# Reshaping a nanobody's interface with KhpA

The starting design was a nanobody set against the bacterial RNA-binding protein KhpA. All structures and binding effects described here were computed, not measured.

Target sequence: MEDAMLEFIEQAIKLLVDKPDEVNVDVVETEQRLIYELTVGEGDYGKVIGKQGRNISALRTLVFAINAKEGGKRARLDVID

Starting nanobody: QVQLVESGGGLVQPGGSLRLSCVDSRSLSGVDESNWYRQAPGKERELVAALLNNGFTNYADSVKGRFTISRDNAKNTVYLQMRDLKPEDTAVYYCNLESWFSPADDPWGQGTQVTVSS

Residues are numbered sequentially along each chain, not by an antibody scheme. The binder's CDR2 loop lay against a target helix bearing Thr61, Phe64 and Ala68. Binder Glu33 formed salt bridges with target Arg33 and Arg74, and binder Glu98 with target Arg33 and Arg76. The CDR3 backbone hydrogen-bonded to the target strand at Arg76.

## The helical face and its neighbouring arginines

The first design carried Leu52→Gln/Trp100→Leu/Phe101→Leu. Leu52 had rested on target Thr61 and Phe64, Trp100 on target Arg60, and Phe101 on target Ile56. The change sharply decreased predicted affinity, and no reliable pose emerged. Losing so much hydrophobic surface may have been responsible, but no single substitution could be blamed.

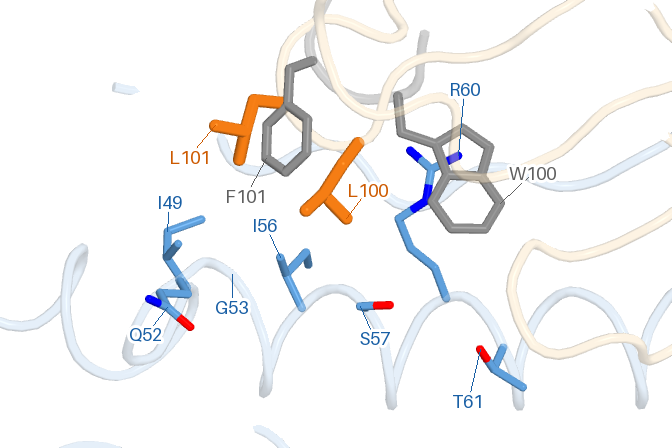
Trp100→Leu/Phe101→Leu near target Ile56, Ser57 and Arg60, with old side chains gray, new ones orange and target residues blue. In every panel, a dashed line is a polar contact in that particular model; the discussion ignores those that don't recur across predictions.

Next came Asn58→Tyr/Phe101→Tyr/Ser102→Gln. The old residues had touched target Phe64 and Ala68, Ile56, and Arg76, respectively. Against the starting design, the computed outcome was flat. Tyr58 and Gln102 kept their predecessors' contacts, while Tyr101 only grazed the target. Position 102 bonded through its backbone, which probably explained its tolerance.

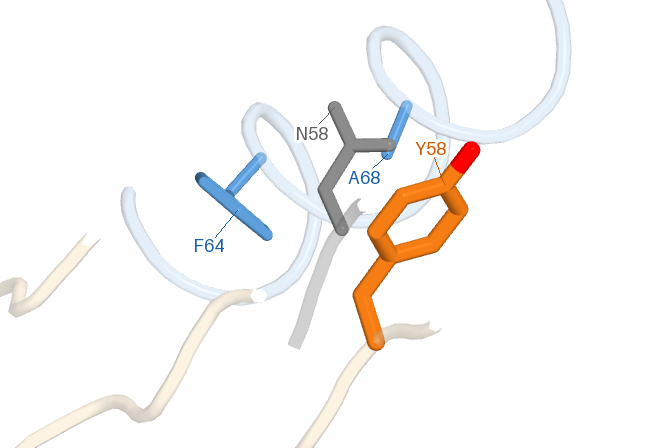
Asn58→Tyr beside target Phe64 and Ala68.

Phe56→Asp replaced a ring lying against target Thr61, Phe64 and Ala65. It was predicted to be binding-neutral. Asp56 kept only the Phe64 contact. Elsewhere, binder Glu33 and Glu98 each lost a salt bridge while binder Arg45 gained a backbone hydrogen bond to target Gln32, so gains may have offset losses.

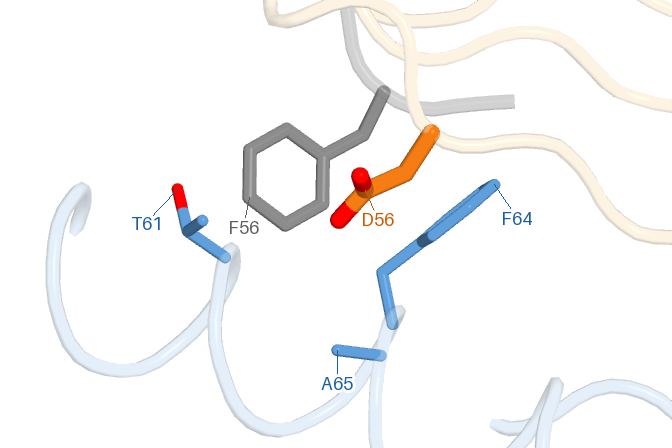
Phe56→Asp beside target Thr61, Phe64 and Ala65.

Glu33→His altered the CDR1 residue that bridged target Arg33 and Arg74. The change greatly lowered predicted affinity, leaving no dependable pose. A largely neutral histidine presumably could not replace a negative charge between two arginines.

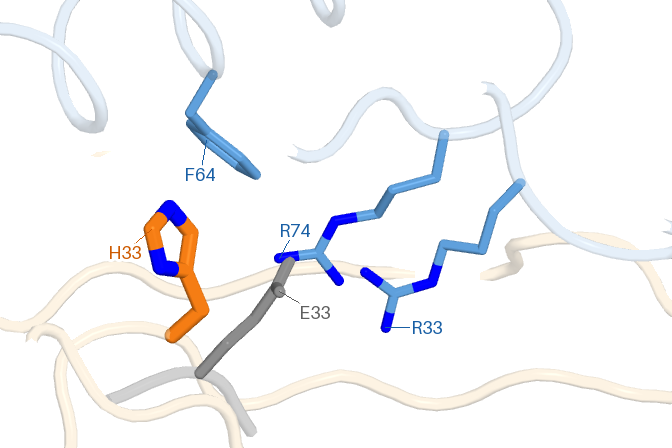
Glu33→His among target Arg33, Phe64 and Arg74.

## CDR3 along the target strand

Phe101→Gly removed the ring that had leaned on target Ile56. Compared with the starting design, the computed outcome was strongly positive, and this became the best design so far. The Gly101 backbone hydrogen-bonded to target Asp78, binder Trp100 settled against target Arg76, and binder Asn54 gained a bond to target Ser57. Glycine's flexibility probably let the loop fit the strand more closely.

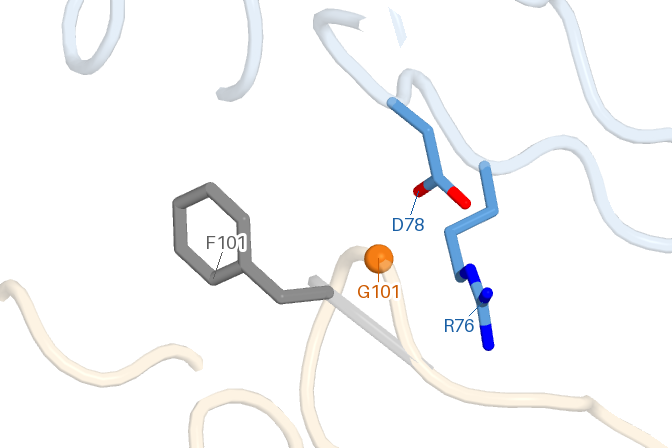
Phe101→Gly near target Arg76 and Asp78, with the old binder laid onto the new pose.

Glu33→Ile/Leu52→Met/Asp105→Leu was built on the Gly101 design. Glu33 had paired with its two arginines, Leu52 had touched target Phe64, and Asp105 had hydrogen-bonded to target Thr30, Glu31 and Gln32. The set was a predicted loss. Ile33 and Met52 both lay against Phe64, but Leu105 found no lasting contact. The added packing apparently did not repay the missing polar bonds.

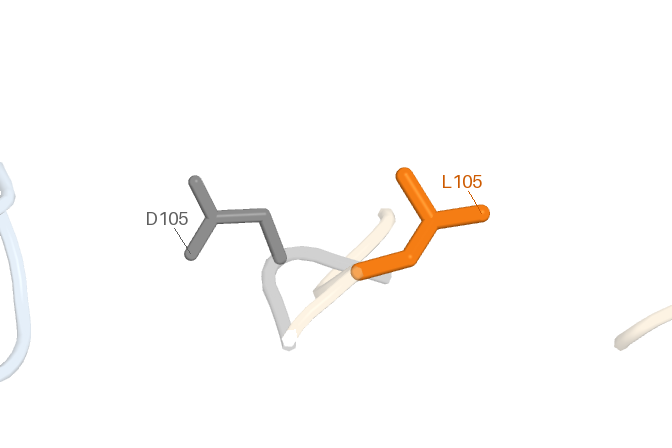
Asp105→Leu, with the old binder laid onto the new pose.

Ser102→Glu put an acid where the binder's backbone bonded to target Arg76. The change did not appreciably alter predicted affinity. The bond persisted and no salt bridge appeared, suggesting that an opposite charge nearby was not enough to help.

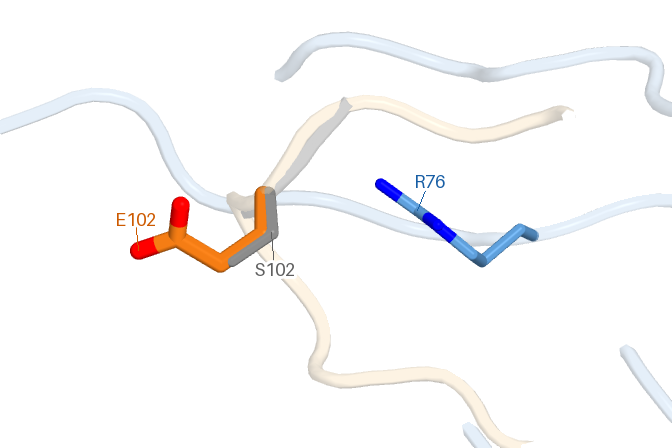
Ser102→Glu beside target Arg76.

## CDR2 against the helix

In Glu33→Asp/Ala50→Tyr/Asn54→Val, the old residues had engaged target Arg33 and Arg74, Phe64, and Ser57 and Thr61, respectively. Against the best design so far, the computed outcome was strongly negative, with no convincing pose. A shorter acid, crowding at Phe64 or lost hydrogen bonds could each have contributed.

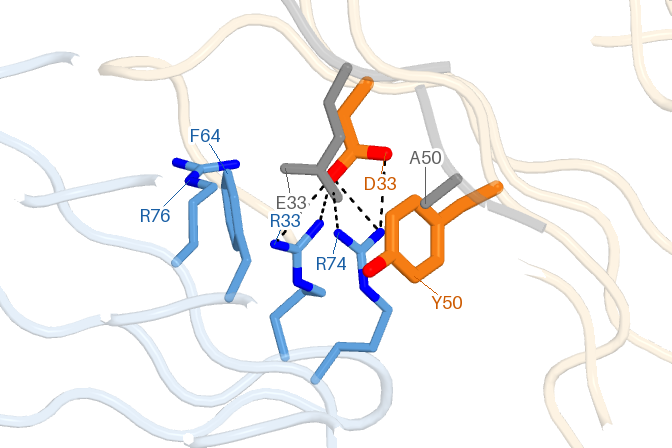
Glu33→Asp/Ala50→Tyr near target Arg33, Phe64, Arg74 and Arg76.

Asn58→Trp enlarged a residue that by then touched only target Phe64. It was binding-neutral in the prediction and was set aside. The indole also reached target Ala68, but that extra surface seemed insufficient alone.

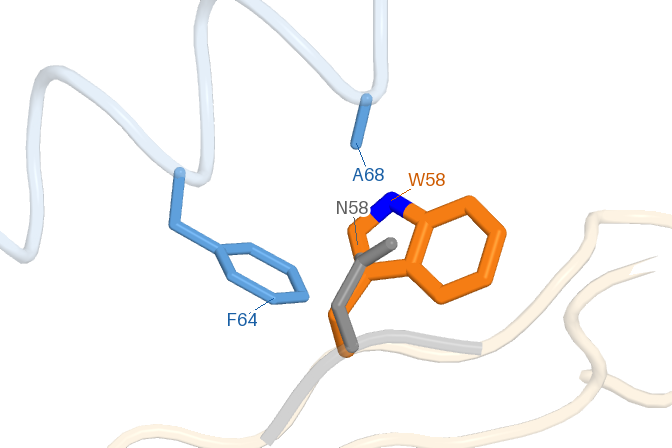
Asn58→Trp beside target Phe64 and Ala68.

Asn54→Phe replaced an amide that hydrogen-bonded to target Ser57 and Thr61. The change decreased predicted affinity. Phe54 lay against target Arg60, while binder Asp105 lost its bonds to target Thr30 and Glu31. In this setting, the packing probably failed to cover the polar losses.

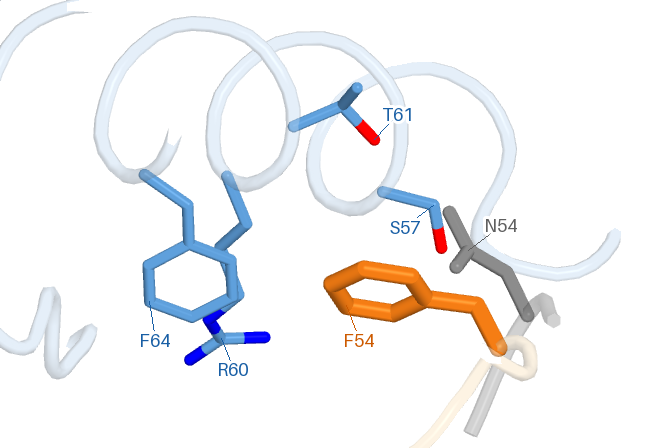
Asn54→Phe near target Ser57, Arg60, Thr61 and Phe64.

## Between Arg76 and the helix

Ser99→Asn changed a CDR3 residue that at this stage only brushed target Arg76. It was a large predicted loss. Asn99 made no closer contact, and the bond from binder Gly101 to target Asp78 vanished, as did bonds to target Ser57 and Thr30. The larger side chain may have distorted the loop.

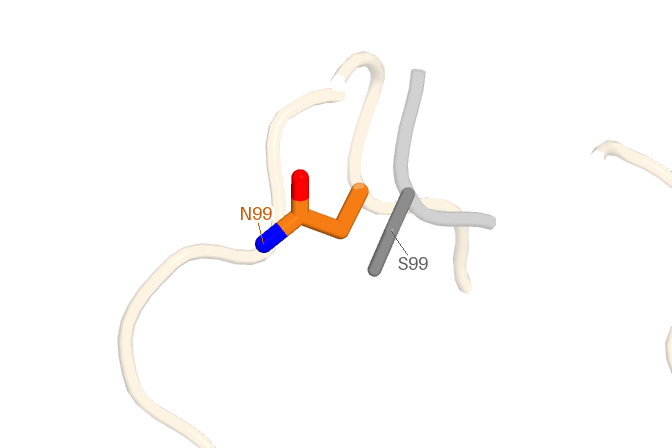
Ser99→Asn in the binder.

Asn58→Trp/Glu98→Asp/Ser102→Gly followed. Asn58 had touched target Phe64, Glu98 had bridged target Arg33 and Arg76, and Ser102 had bonded to Arg76. Relative to the Gly101 design, the computed outcome was positive, and all three substitutions were carried forward. Trp58 reached target Ala68, Asp98 kept both salt bridges while packing against Arg76, and Gly102 retained the backbone bond. Since Trp58 alone had been neutral, the gain likely needed at least one CDR3 substitution.

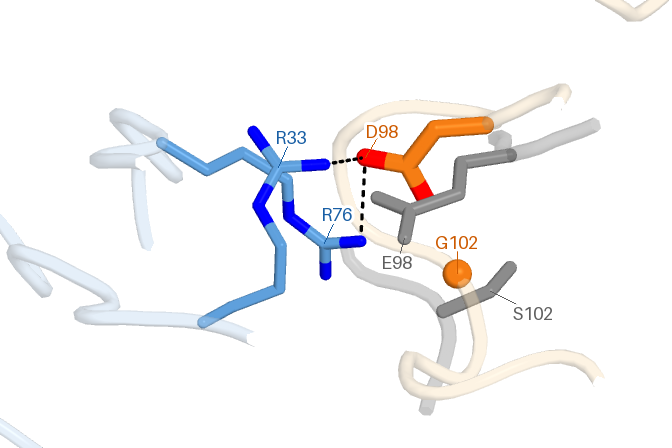
Glu98→Asp/Ser102→Gly beside target Arg33 and Arg76.

Trp58→Gln/Gly101→Phe/Gly102→Asn replaced the indole on target Phe64 and Ala68 and the glycines bonded to target Asp78 and Arg76. The change steeply reduced predicted affinity, and no trustworthy pose remained. Restoring Phe101 was a plausible cause, given the earlier result there, though this design did not isolate it.

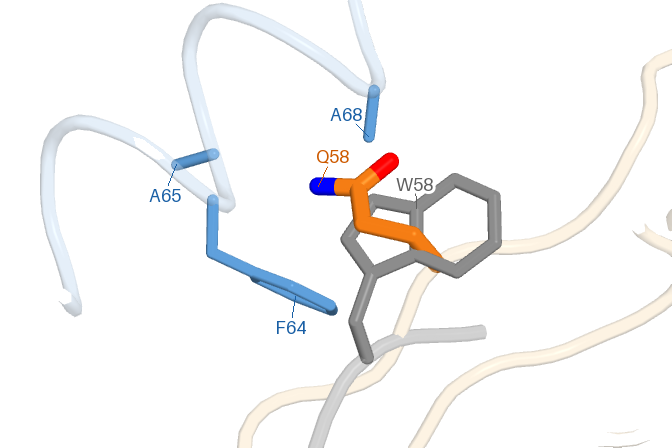
Trp58→Gln near target Phe64, Ala65 and Ala68.

Asn54→Phe was then tried on the design holding Trp58, Asp98 and both glycines, where Asn54 still bonded to target Ser57 and Thr61. It was a predicted gain and was kept. Phe54 rested on both Ser57 and Arg60 of the target, and this time binder Asp105 held its bonds. The ring's value apparently depended on the rest of the interface.

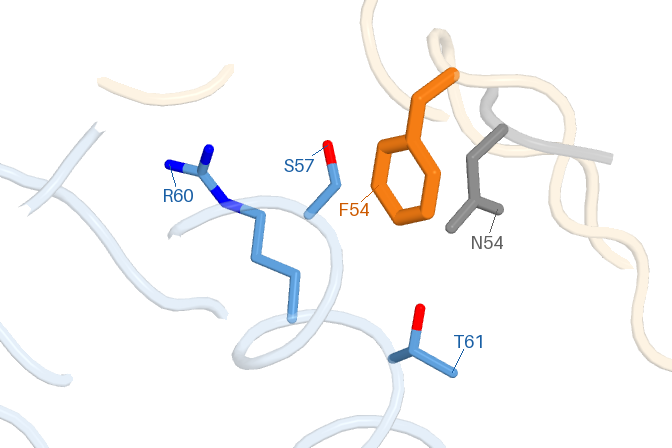
Asn54→Phe near target Ser57, Arg60 and Thr61.

## The arginine patch and the surrounding loops

Ser29→Ile/Asn53→Ser/Asp98→Glu changed two residues without steady target contacts, plus the acid pairing with target Arg33 and Arg76. Against the best design so far, the computed outcome was strongly negative. The binder shifted: Glu98 lost target Arg33 and approached the like-charged target Asp78, while binder Glu33, Asn35 and Tyr37 lost their bonds to target Arg74. Glu98 had been tolerated earlier, so the combination may have been at fault.

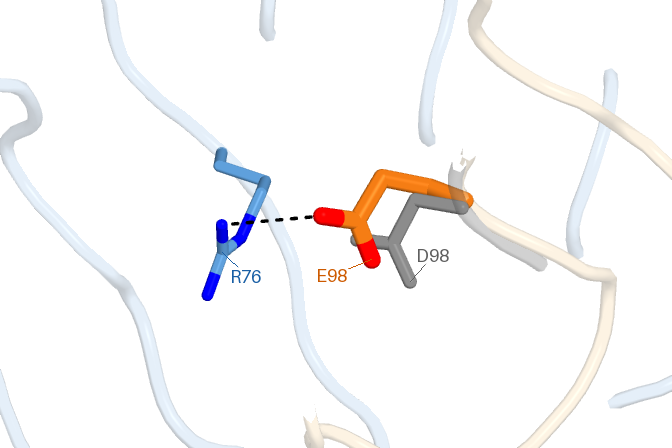
Asp98→Glu beside target Arg76, with the old binder laid onto the new pose.

Pro103→Asn exchanged a residue that only skimmed target Arg76. The change left predicted affinity about the same and was not retained. Asn103 stayed equally peripheral, although binder Ala104 came against target Arg33. Proline's rigidity seemed dispensable here.

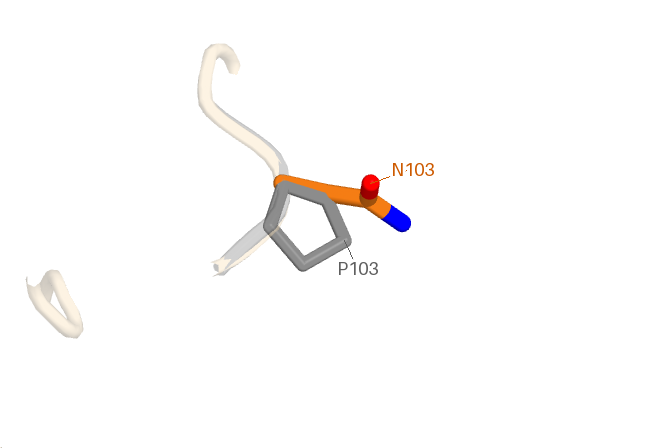
Pro103→Asn in the binder.

In Leu52→Val/Phe56→Ile/Asp106→Thr, the old residues had contacted target Phe64, Thr61 and Phe64, and Gln32, respectively. The set was a large predicted loss. Val52 and Thr106 preserved their contacts, but binder Ile56 scarcely reached Thr61, and binder Phe54 left target Arg60. The smaller, β-branched side chains may have fitted the helix poorly, although losing the Phe56 ring alone had been tolerated.

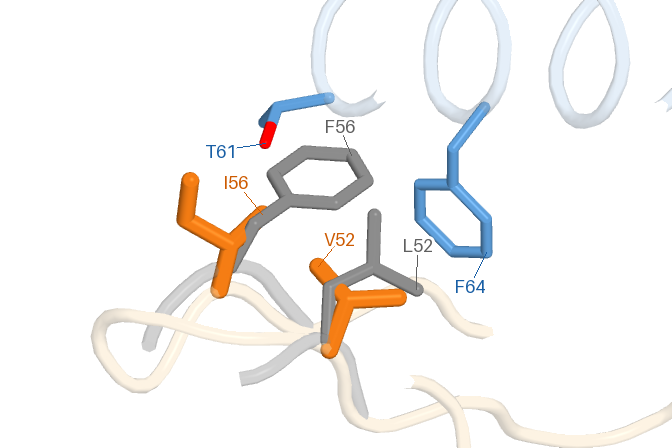
Leu52→Val/Phe56→Ile near target Thr61 and Phe64, with the old binder laid onto the new pose.

Gly101→Pro/Ala104→Ser/Asp106→His altered residues with backbone bonds to target Asp78 and Gln32, and the loosely contacting alanine between them. The change greatly decreased predicted affinity. Ser104 packed against target Arg33 and Ile35, and His106 kept its bond, but Pro101 made no stable contact. Proline lacks a backbone amide hydrogen and restricts the chain, either of which could have cost the Asp78 bond.

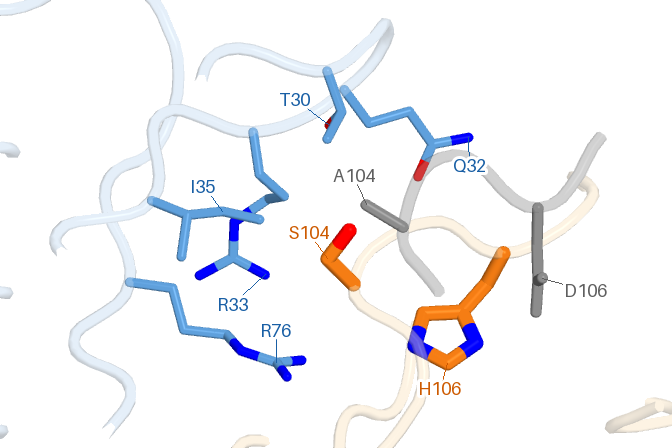
Ala104→Ser/Asp106→His near target Thr30, Gln32, Arg33, Ile35 and Arg76.

## The interface as a whole

The best design overall carried Asn54→Phe/Asn58→Trp/Glu98→Asp/Phe101→Gly/Ser102→Gly. It was predicted to bind far better than the start, with a confidently modelled interface.

Final nanobody: QVQLVESGGGLVQPGGSLRLSCVDSRSLSGVDESNWYRQAPGKERELVAALLNFGFTWYADSVKGRFTISRDNAKNTVYLQMRDLKPEDTAVYYCNLDSWGGPADDPWGQGTQVTVSS

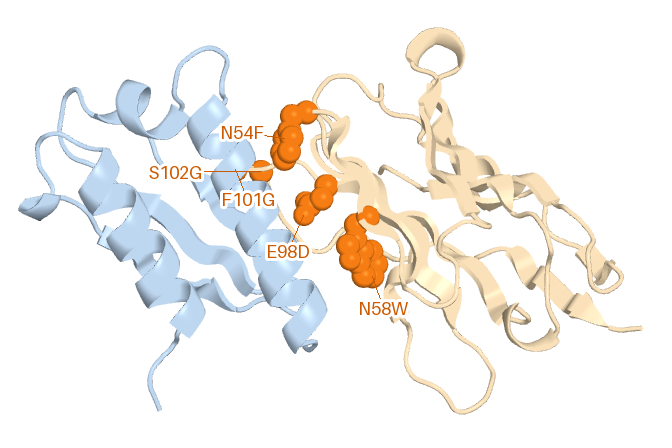
The final complex, with the target pale blue, the binder pale orange and side chains that differ from the start as orange spheres.

The predictions favored acids at binder positions 33 and 98 facing target Arg33, Arg74 and Arg76, supported by hydrogen bonds from binder Asn35 and Tyr37. In CDR3, they favored glycine at 101 for backbone bonding to target Asp78, a small serine at 99, and Asp105 against the target loop from Thr30 to Gln32. Binder positions 102 and 103 were more permissive.

Along the target helix, the preferred binder surface was hydrophobic: Ala50, Leu52, Phe56 and Trp58 surrounded target Phe64, though positions 56 and 58 accepted polar residues too. Phe54 helped only once Trp58, Asp98 and Gly102 were present. The predictions argued against removing the charge at 33, enlarging 99, or placing phenylalanine at 101. With less certainty, because the substitutions came in groups, they also disfavored proline at 101 and trimming several hydrophobic contacts at once.